Scientist: The target is iodothyronine deiodinase from Rhodobacterales: MSRIAFEMRDQMDDMSEADFKDAMGLSKSAFRDYLRTAADQEHRCLAQVGETAPDFAAHTLKAEGGISSGLLALSDLRGAPVSLIFGCYTCPVFRRQSDRMKQLIEHYGGRVQFVFVYVLEAHPTDGWNTESNRAAGILYSQPINLEDRAKVANDWRRAYEFKNPVVLDWPDNRINADYAGEPERLYVLDSDGIVTFKSEQGPYYDSHLEDWAAALERVARSN

The starting minibinder is: MKRKLTDEEIDFFRALGVIVYGIDVIDPSKTLEENLDALEEAAQEENPGNNFTKVIEFLREKASE

In silico complex, binder last:
């Protein structure tokens, strides 16, 4: 569980229900449910450092938008290091990190295969919507089918100009369940598919991106 | 409120500002009071009269306990 999420609960628990909801964009009970869900996801996470990353096969986002006809399997990427980048458009921390991510992707892109794993929206309009997303005009209901998820993912990719493969989690969120990837998370796998780095469950900040950079350097040198 | 933020407080204030309000002004080299002032100022510039002011007042009261 992200320490940030627990600190928000602890620091703001004494606010009135009305003030909390006005400030945060959700009720105290809904926020506690969010925290419980995040803790449960971390407890059930199958991806562990030193172990084979859980395999998946999923559609990718085509270059022009839309859903690929075939599937990308994680196990098909063995033979070179892989970094999995979990995120979603409605996570403002994920958006804030784009410039540093581009720098690292460009620097390591010849030695590490970068794959975005697009997961469920952290701050959909029909869930925990936030003033940051309203101000940015980033307003999406939670996708309930793959086509709608692909549309949001394509809007994100176009806005931030990423060119790396984007894997689309299934509507039942099964890849997120195995990786505890929401709202954002970073993994590095060696060429044999072994997890060598797992970030804390998001949201996180600059020091976590530098930990990721160090992990990328280690696998890039080892190959 | 002349003390520096703890690492936990830095993470909390950044998360609150960025996630909820789209504001990223926290400076770990500054005091708790200075950081709360920066958040309040940025919130007023972005959306005058927004509910972030109530959050800042709540945090100031909590810090004075």
């Amino acid at each position: 569980m992200s320490r940030i999420a627990f600190e928000m609960r602890d620091q703001m628990d004494d606010m009135s229900e009305a003030d909390f909801k006005d400030a945060m964009g959700l009720s105290k009970s809904a926020f506690r449910d969010y925290l419980r869900t995040a803790a449960d996801q971390e407890h059930r996470c199958l991806a562990q450092v030193g172990e084979t990353a859980p395999d998946f096969a999923a559609h990718t986002l085509k270059a022009e938008g839309g859903i690929s006809s075939g599937l990308l399997a994680l196990s098909d990427l063995r033979g070179a290091p892989v970094s999995l980048i979990f995120g979603c458009y409605t996570c403002p921390v994920f958006r804030r990190q784009s410039d540093r991510m581009k720098q690292l992707i460009e620097h390591y892109g010849g030695r590490v295969q970068f794959v975005f794993v697009y997961v469920l929206e952290a701050h959909p309009t029909d869930g925990w919507n936030t003033e940051s997303n309203r101000a940015a005009g980033i307003l999406y209901s939670q996708p309930i089918n793959l086509e709608d998820r692909a549309k949001v993912a394509n809007d994100w990719r176009r806005a931030y100009e990423f060119k790396n493969p984007v894997v689309l989690d299934w509507p039942d969120n099964r890849i997120n369940a195995d990786y505890a990837g929401e709202p954002e998370r970073l993994y590095v796998l060696d060429s044999d598919g072994i997890v060598t780095f797992k970030s804390e469950q998001g949201p996180y900040y600059d020091s976590h991106l530098e930990d990721w950079a160090a992990a990328l350097e280690r696998v890039a040198r080892s190959n | 409120m002349k003390r520096k933020l703890t690492d936990e407080e830095i993470d909390f204030f950044r998360a609150l500002g960025v996630i909820v309000y789209g504001i990223d002004v926290i400076d770990p080299s500054k005091t708790l009071e200075e950081n709360l002032d920066a958040l309040e100022e940025a919130a007023q510039e972005e959306n005058p009269g927004n509910n972030f002011t109530k959050v800042i007042e709540f945090l100031r009261e909590k810090a004075s306990e």

All structures and effects on binding discussed here are computed predictions, not laboratory measurements.

What happens if the binder takes Leu16 to Phe, Asn51 to Val and Lys62 to Asn?

Colleague: The mutant ranks lower than the starting design. In the original, Leu16 rests against target Met8, Asn51 hydrogen-bonds to the backbone of target Asp22, and Lys62 touches target Gln11. Valine's side chain cannot hydrogen-bond, but the mutant has no reliable pose, so the cause stays open.

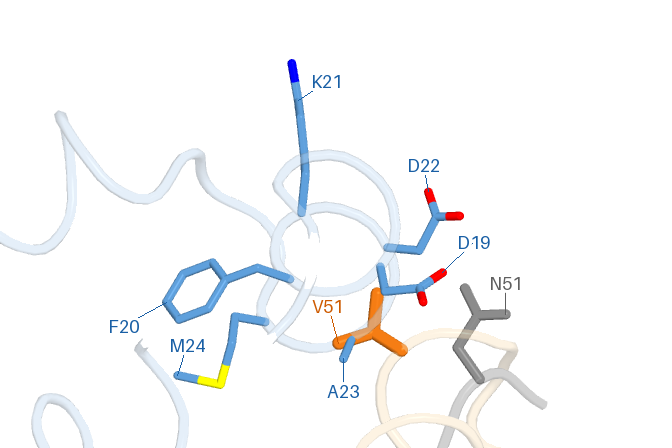
Binder Asn51 to Val, laid onto the earlier pose near target Asp22 and Ala23, with the old side chain gray, the new one orange and target residues blue. These views use one predicted model apiece and draw its polar contacts as dashes; the text counts only contacts that most of the models share.

Scientist: What about Arg14 to Asp, Ala15 to Arg and Lys62 to Arg in the binder?

Colleague: Computed binding goes down against the starting design. Arg14, which lay against target Tyr205, reverses its charge, and position 15 gains a charge where alanine grazed target Ile4 and Met8. Either might be unfavorable, though the new placement is too uncertain to tell.

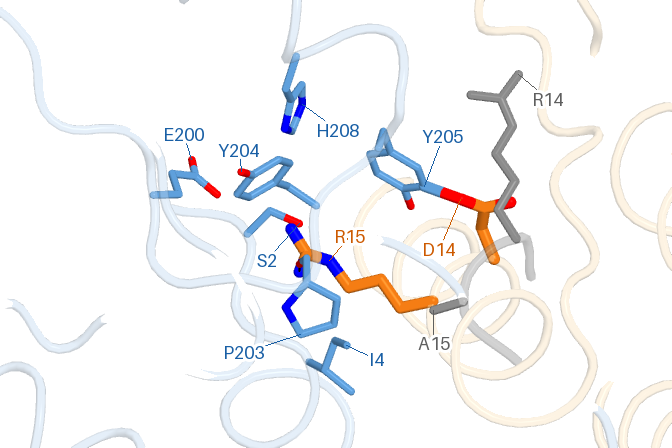
Binder Ala15 to Arg and Arg14 to Asp, near target Ile4 and Tyr205.

Scientist: And Phe12 to Gln, Ile19 to Val and Lys62 to Thr?

Colleague: That is expected to be a far weaker binder, so the starting design stays. Phe12 sat against target Glu7, Met8, Gln11 and Met12, and Ile19 against target Val93 and Pro203. Lost hydrophobic packing is plausible, but no dependable pose confirms it.

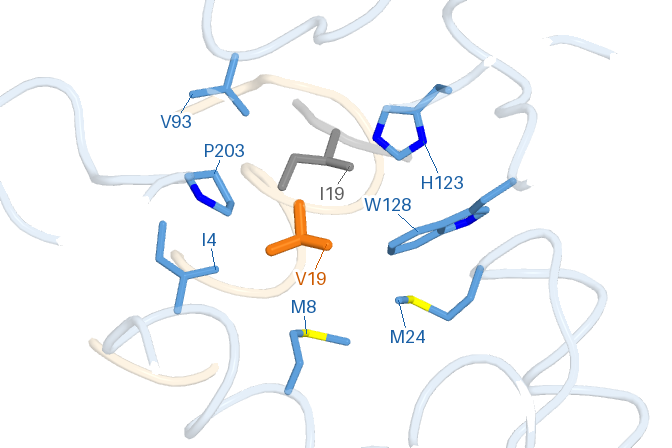
Binder Ile19 to Val, near target Val93 and Pro203.

Scientist: How do Glu8 to Asp, Ala15 to Phe and Leu59 to Phe fare?

Colleague: This mutant ranks higher and becomes the best design so far. On the binder's first helix, Phe15 reaches target Ile4, Val93, Arg96, Tyr205 and Asp206. On its third, Phe59 meets target Gln11 and Met12, where leucine had no lasting contact. Asp8 makes no steady contact, so the rings probably help by filling space, though neither is tested alone.

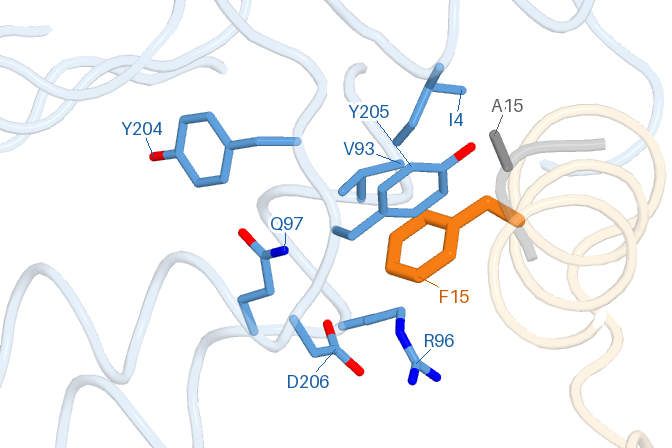
Binder Ala15 to Phe, among target Ile4, Val93, Arg96 and Tyr205.

Scientist: From there, what does Phe58 to Ile do?

Colleague: It is predicted to be damaging and is dropped. The ring on the binder's third helix spans target Met12, Asp14 and Met15, whereas isoleucine keeps only Met15. The smaller, branched side chain apparently covers too little of this patch.

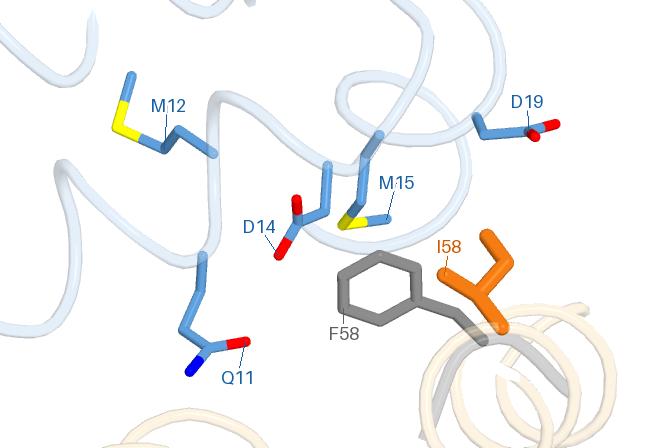
Binder Phe58 to Ile, beside target Met12, Asp14 and Met15.

Scientist: What about Ile19 to Gln, Val20 to Asn and Tyr21 to Leu?

Colleague: Computed binding goes up, and all three are carried forward. The pose shifts. Where Ile19 touched target Met8 and Val93, Gln19 hydrogen-bonds to target Tyr34 and His123 and lies against Trp128 and Pro203, suggesting an amide suits this partly polar site. Asn20 loses valine's backbone bonds to target Glu131 and Ser132, while Leu21 gains one to target Arg96. The credit belongs to the set.

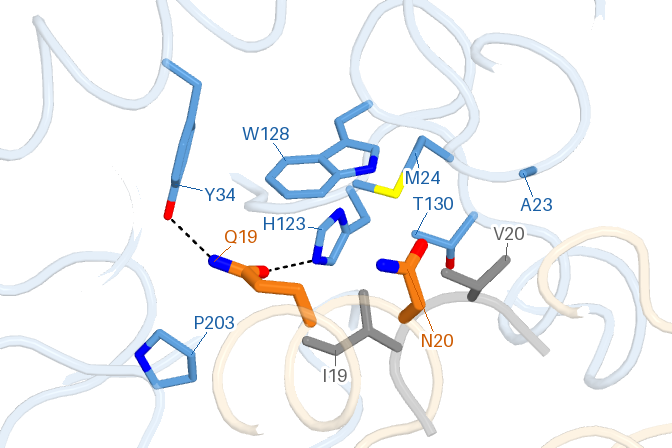
Binder Ile19 to Gln and Val20 to Asn, near target Tyr34, His123 and Trp128.

Scientist: And Asp11 to Trp, Arg14 to Phe and Gly22 to Lys?

Colleague: The mutant is far inferior by the score. In a shifted pose, Trp11 spreads over the target's N-terminus and Phe14 reaches target Val93 and Pro203. However, Lys22 loses the loop glycine's backbone bond to target Arg96, and Phe15 leaves target Leu35. The added aromatic contacts may come at the cost of the overall fit.

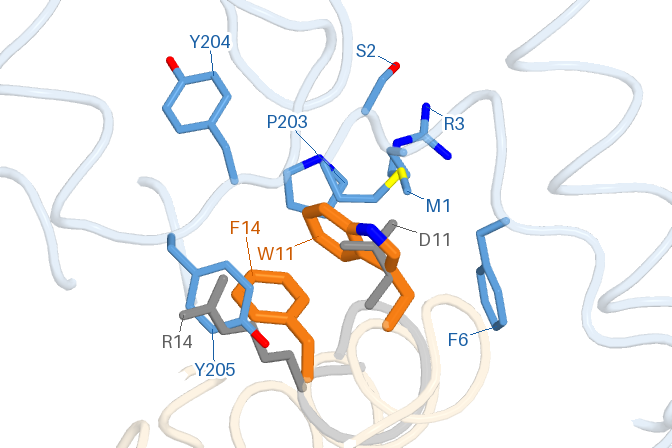
Binder Asp11 to Trp and Arg14 to Phe near target Arg3, Phe6 and Tyr205, with the old binder laid onto the new pose.

Scientist: What comes of Val18 to Ser, Gln44 to Arg, Asn47 to Tyr and Glu57 to Asp?

Colleague: They are predicted to be advantageous, giving the best design so far. Ser18 keeps target Pro203 but gives up Val93 and Tyr205. Tyr47 contacts target Glu131 and Ala135 as asparagine did, and binder positions 44 and 57 have no stable partners on the target. Phe12 gains target Phe31, but the contacts don't clearly explain the improvement.

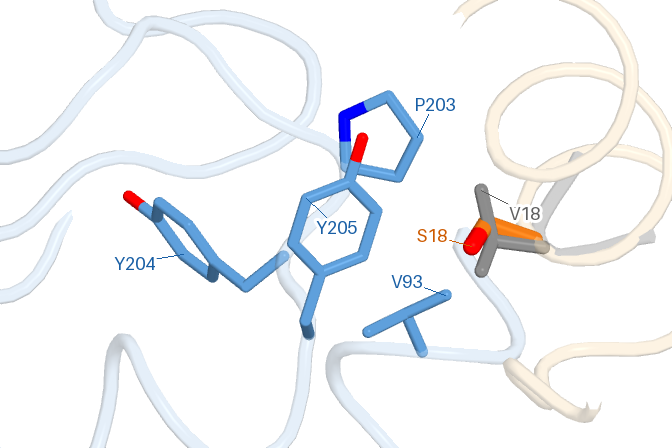
Binder Val18 to Ser, near target Val93, Pro203 and Tyr205.

Scientist: How about Phe12 to Ile, Ser18 to Tyr and Phe58 to Met?

Colleague: That ranks far lower, with no trustworthy pose. It removes the ring nestled among target Ile4, Met8, Met12 and Phe31, along with the ring covering target Met15. Tyrosine may also crowd target Pro203, but these possibilities can't be separated.

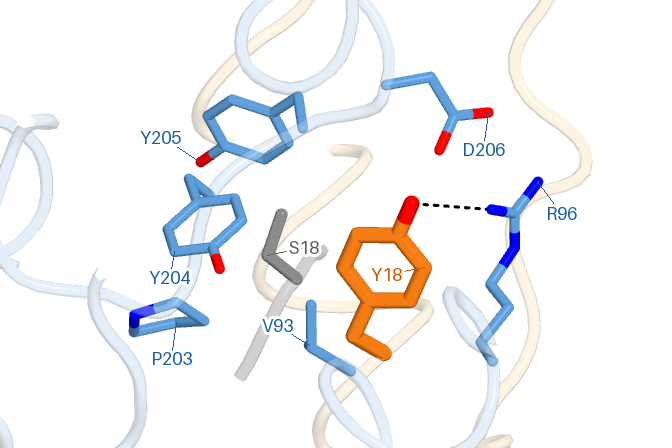
Binder Ser18 to Tyr, near target Arg96, Pro203 and Tyr205.

Scientist: And Asn50 to Ser alone?

Colleague: It is expected to be a stronger binder and becomes the best design so far. Asparagine in this binder loop only brushed target Glu131, while serine hydrogen-bonds to it. Binder Asn20 also gains a backbone bond to target Ser132 and contact with Met24. Although some packing is lost elsewhere, the short hydroxyl side chain seems to seat this region better.

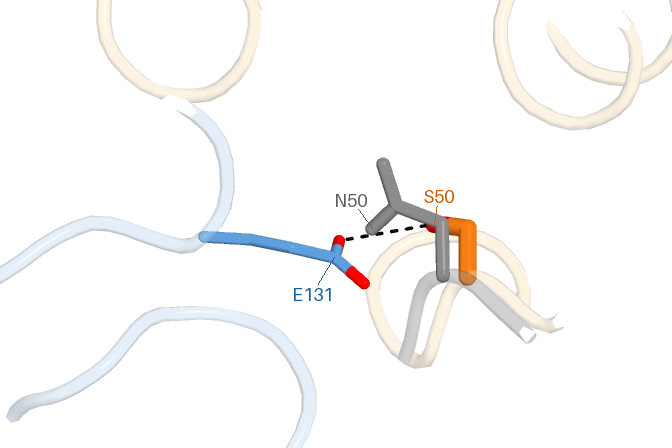
Binder Asn50 to Ser, beside target Glu131.

Scientist: What about Asn20 to Tyr, Gly22 to Trp, Asn51 to Tyr and Val55 to Met?

Colleague: Computed binding goes down sharply. Every substitution enlarges an interface residue, including Gly22, bonded through its backbone to target Arg96, and Val55, tucked among target Met12, Met15, Ala23 and Met24. Crowding is a reasonable guess, as the mutant cannot be placed with confidence.

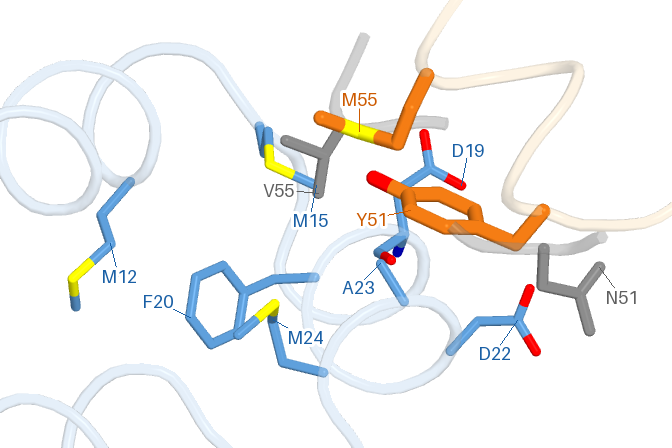
Binder Asn51 to Tyr and Val55 to Met, near target Met12, Asp22 and Ala23.

Scientist: And Glu9 to Asp, Asp11 to Asn and Leu21 to Phe?

Colleague: Together they are predicted to be very damaging. Asp9 still touches target Met8, but Asn11 loses target Arg3, perhaps because the attracting charge is gone. Phe21 stays against target Glu131 yet lacks leucine's backbone bond to target Arg96. Either loss could contribute.

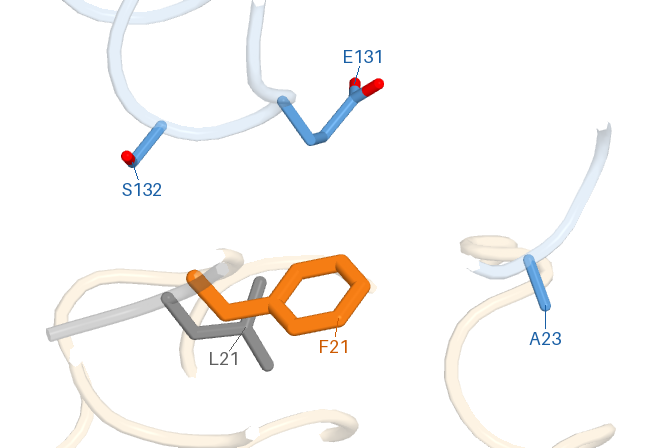
Binder Leu21 to Phe, near target Glu131 and Ser132.

Scientist: What does Asn20 to Met do?

Colleague: It ranks lower. Methionine keeps target Met24 and adds Trp128 and Thr130. A hydrogen bond to target Ser132 remains, but the backbone-to-backbone pairing with it disappears, and binder Phe12 and Phe15 both leave target Ile4. Backbone alignment may matter more here than extra hydrophobic surface.

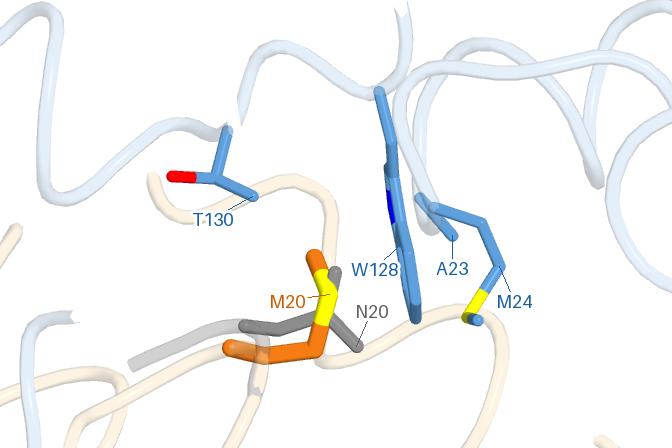
Binder Asn20 to Met, near target Met24, Trp128 and Thr130.

Scientist: And Asn51 to Tyr by itself?

Colleague: It is inferior by the score. Tyrosine preserves both the contact with target Asp22 and the backbone bond to target Glu131, so local contacts don't explain the drop. Binder Phe12 and Phe15 again lose target Ile4, which hints at an indirect effect.

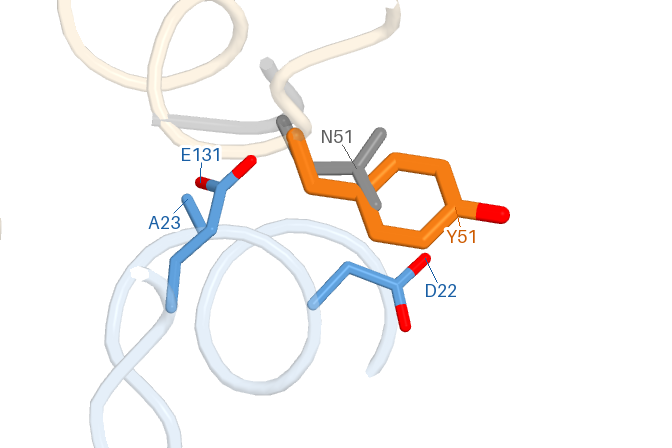
Binder Asn51 to Tyr, near target Asp22 and Glu131.

Scientist: How do Gln19 to Glu, Phe58 to Tyr and Phe59 to Val fare?

Colleague: A much weaker binder is expected. Glu19 holds on to target His123 but loses Tyr34 and Pro203, possibly because a charge suits this site less than a neutral amide. Val59 no longer reaches target Met12. Tyr58 adds a hydrogen bond to the backbone of target Asp14, which does not rescue the set.

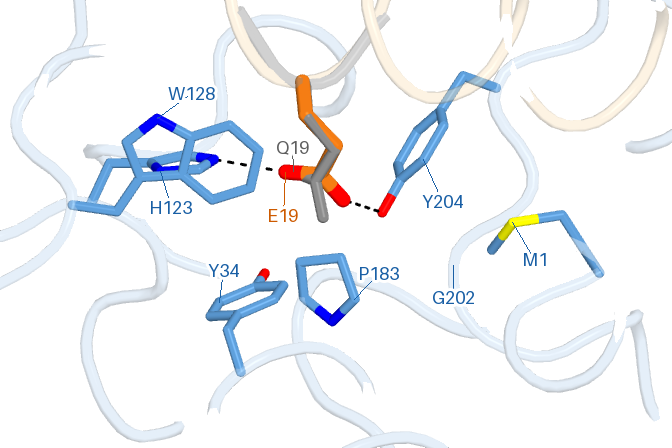
Binder Gln19 to Glu, among target Tyr34, His123 and Trp128.

Scientist: What about Asp11 to Gln, Arg14 to Leu, Tyr47 to Glu and Phe58 to Ile?

Colleague: Computed binding goes down. The pose moves, and each position gives something up: Gln11 loses target Arg3, Leu14 loses target Tyr205, Glu47 loses target Ser132 and Ala135, and Ile58 loses target Gln11 and Met12. A new salt bridge from binder Arg3 to target Glu7 apparently cannot compensate.

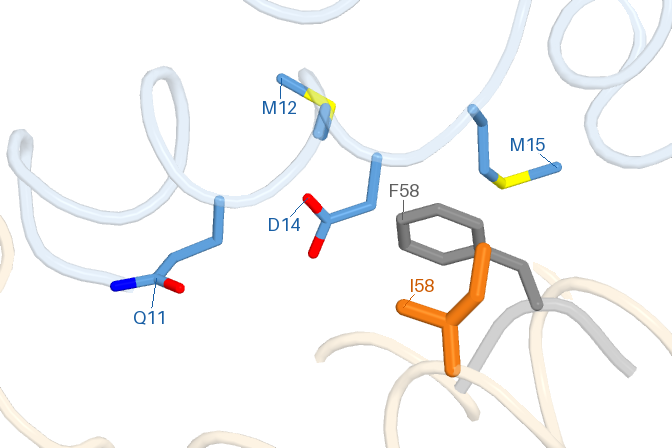
Binder Phe58 to Ile, near target Gln11, Met12, Asp14 and Met15.

Scientist: And Gln19 to Val, Asn20 to Arg and Phe59 to Leu?

Colleague: This mutant ranks far below the best design so far. Val19 retains only target Trp128, forfeiting glutamine's hydrogen bonds. Arg20 bonds to the backbone of target Ala23 and Met24 but leaves Ser132, and Leu59 falls short of target Met12. Both the polar and the packing losses probably contribute.

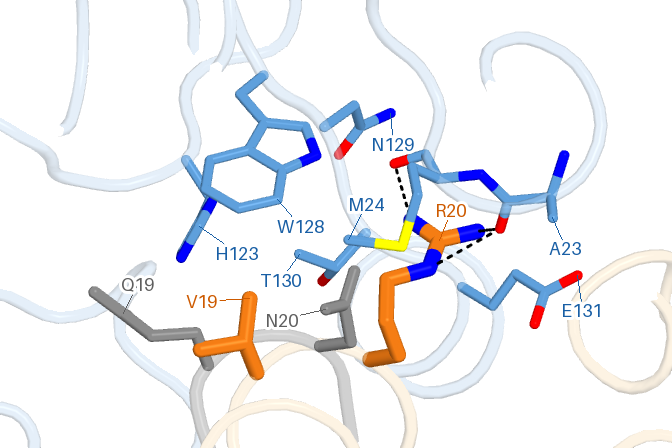
Binder Asn20 to Arg and Gln19 to Val, near target Ala23, Met24, His123 and Trp128.

Scientist: What does Glu9 to Pro do?

Colleague: It is predicted to be highly damaging. Proline still touches target Met8, but neighboring binder Asp8 loses target Ala5 and Met8, and Asn20 loses its backbone pairing with target Ser132. Proline lacks the backbone NH that helical hydrogen bonds use, so it may distort the binder's first helix.

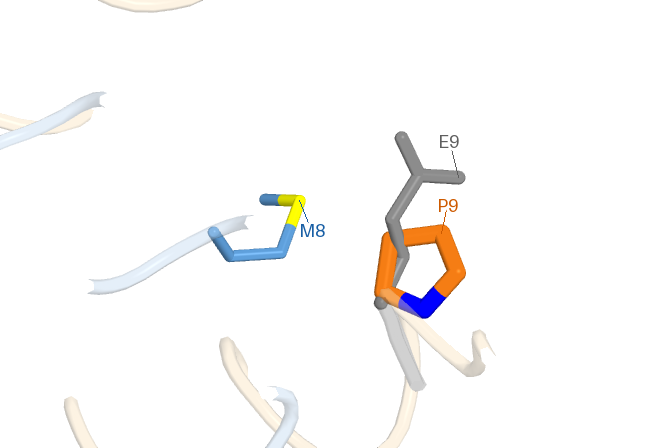
Binder Glu9 to Pro, beside target Met8.

Scientist: Which design is best overall?

Colleague: The one reached with Asn50 to Ser, which ranks far above the start and has a confidently predicted interface: MKRKLTDDEIDFFRFLGSQNLGIDVIDPSKTLEENLDALEEAAREEYPGSNFTKVIDFFREKASE

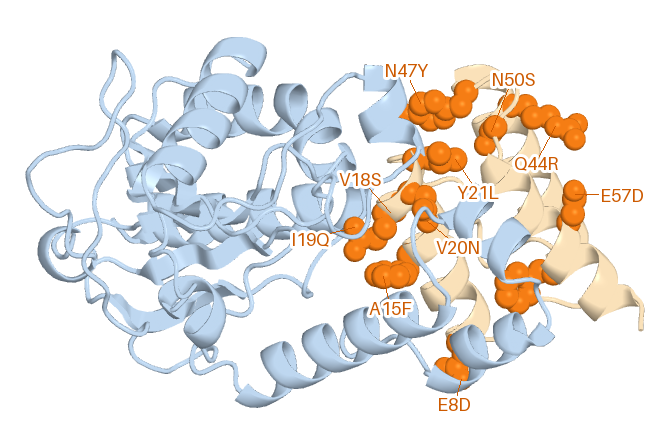
The whole final complex, with the target pale blue, the binder pale orange and side chains that differ from the start as orange spheres.

Scientist: So what does this target want from a binder?

Colleague: The predictions favor phenylalanines on its hydrophobic surfaces: binder Phe12 and Phe15 around target Ile4 and Phe31, and Phe58 and Phe59 over target Met12, with compact Val55 alongside. They also favor well-placed polar groups: a neutral Gln19 for target Tyr34 and His123, a small Ser50 for target Glu131, and backbone bonds from Asn20 to target Ser132 and from Leu21 and Gly22 to target Arg96.

Single substitutions argue against proline at binder position 9, methionine at 20, tyrosine at 51 and isoleucine at 58. Combined ones suggest, less firmly, keeping the rings at 12 and 59, the amide at 19 and the glycine at 22. Extra contacts are not predicted to pay when they displace these anchors.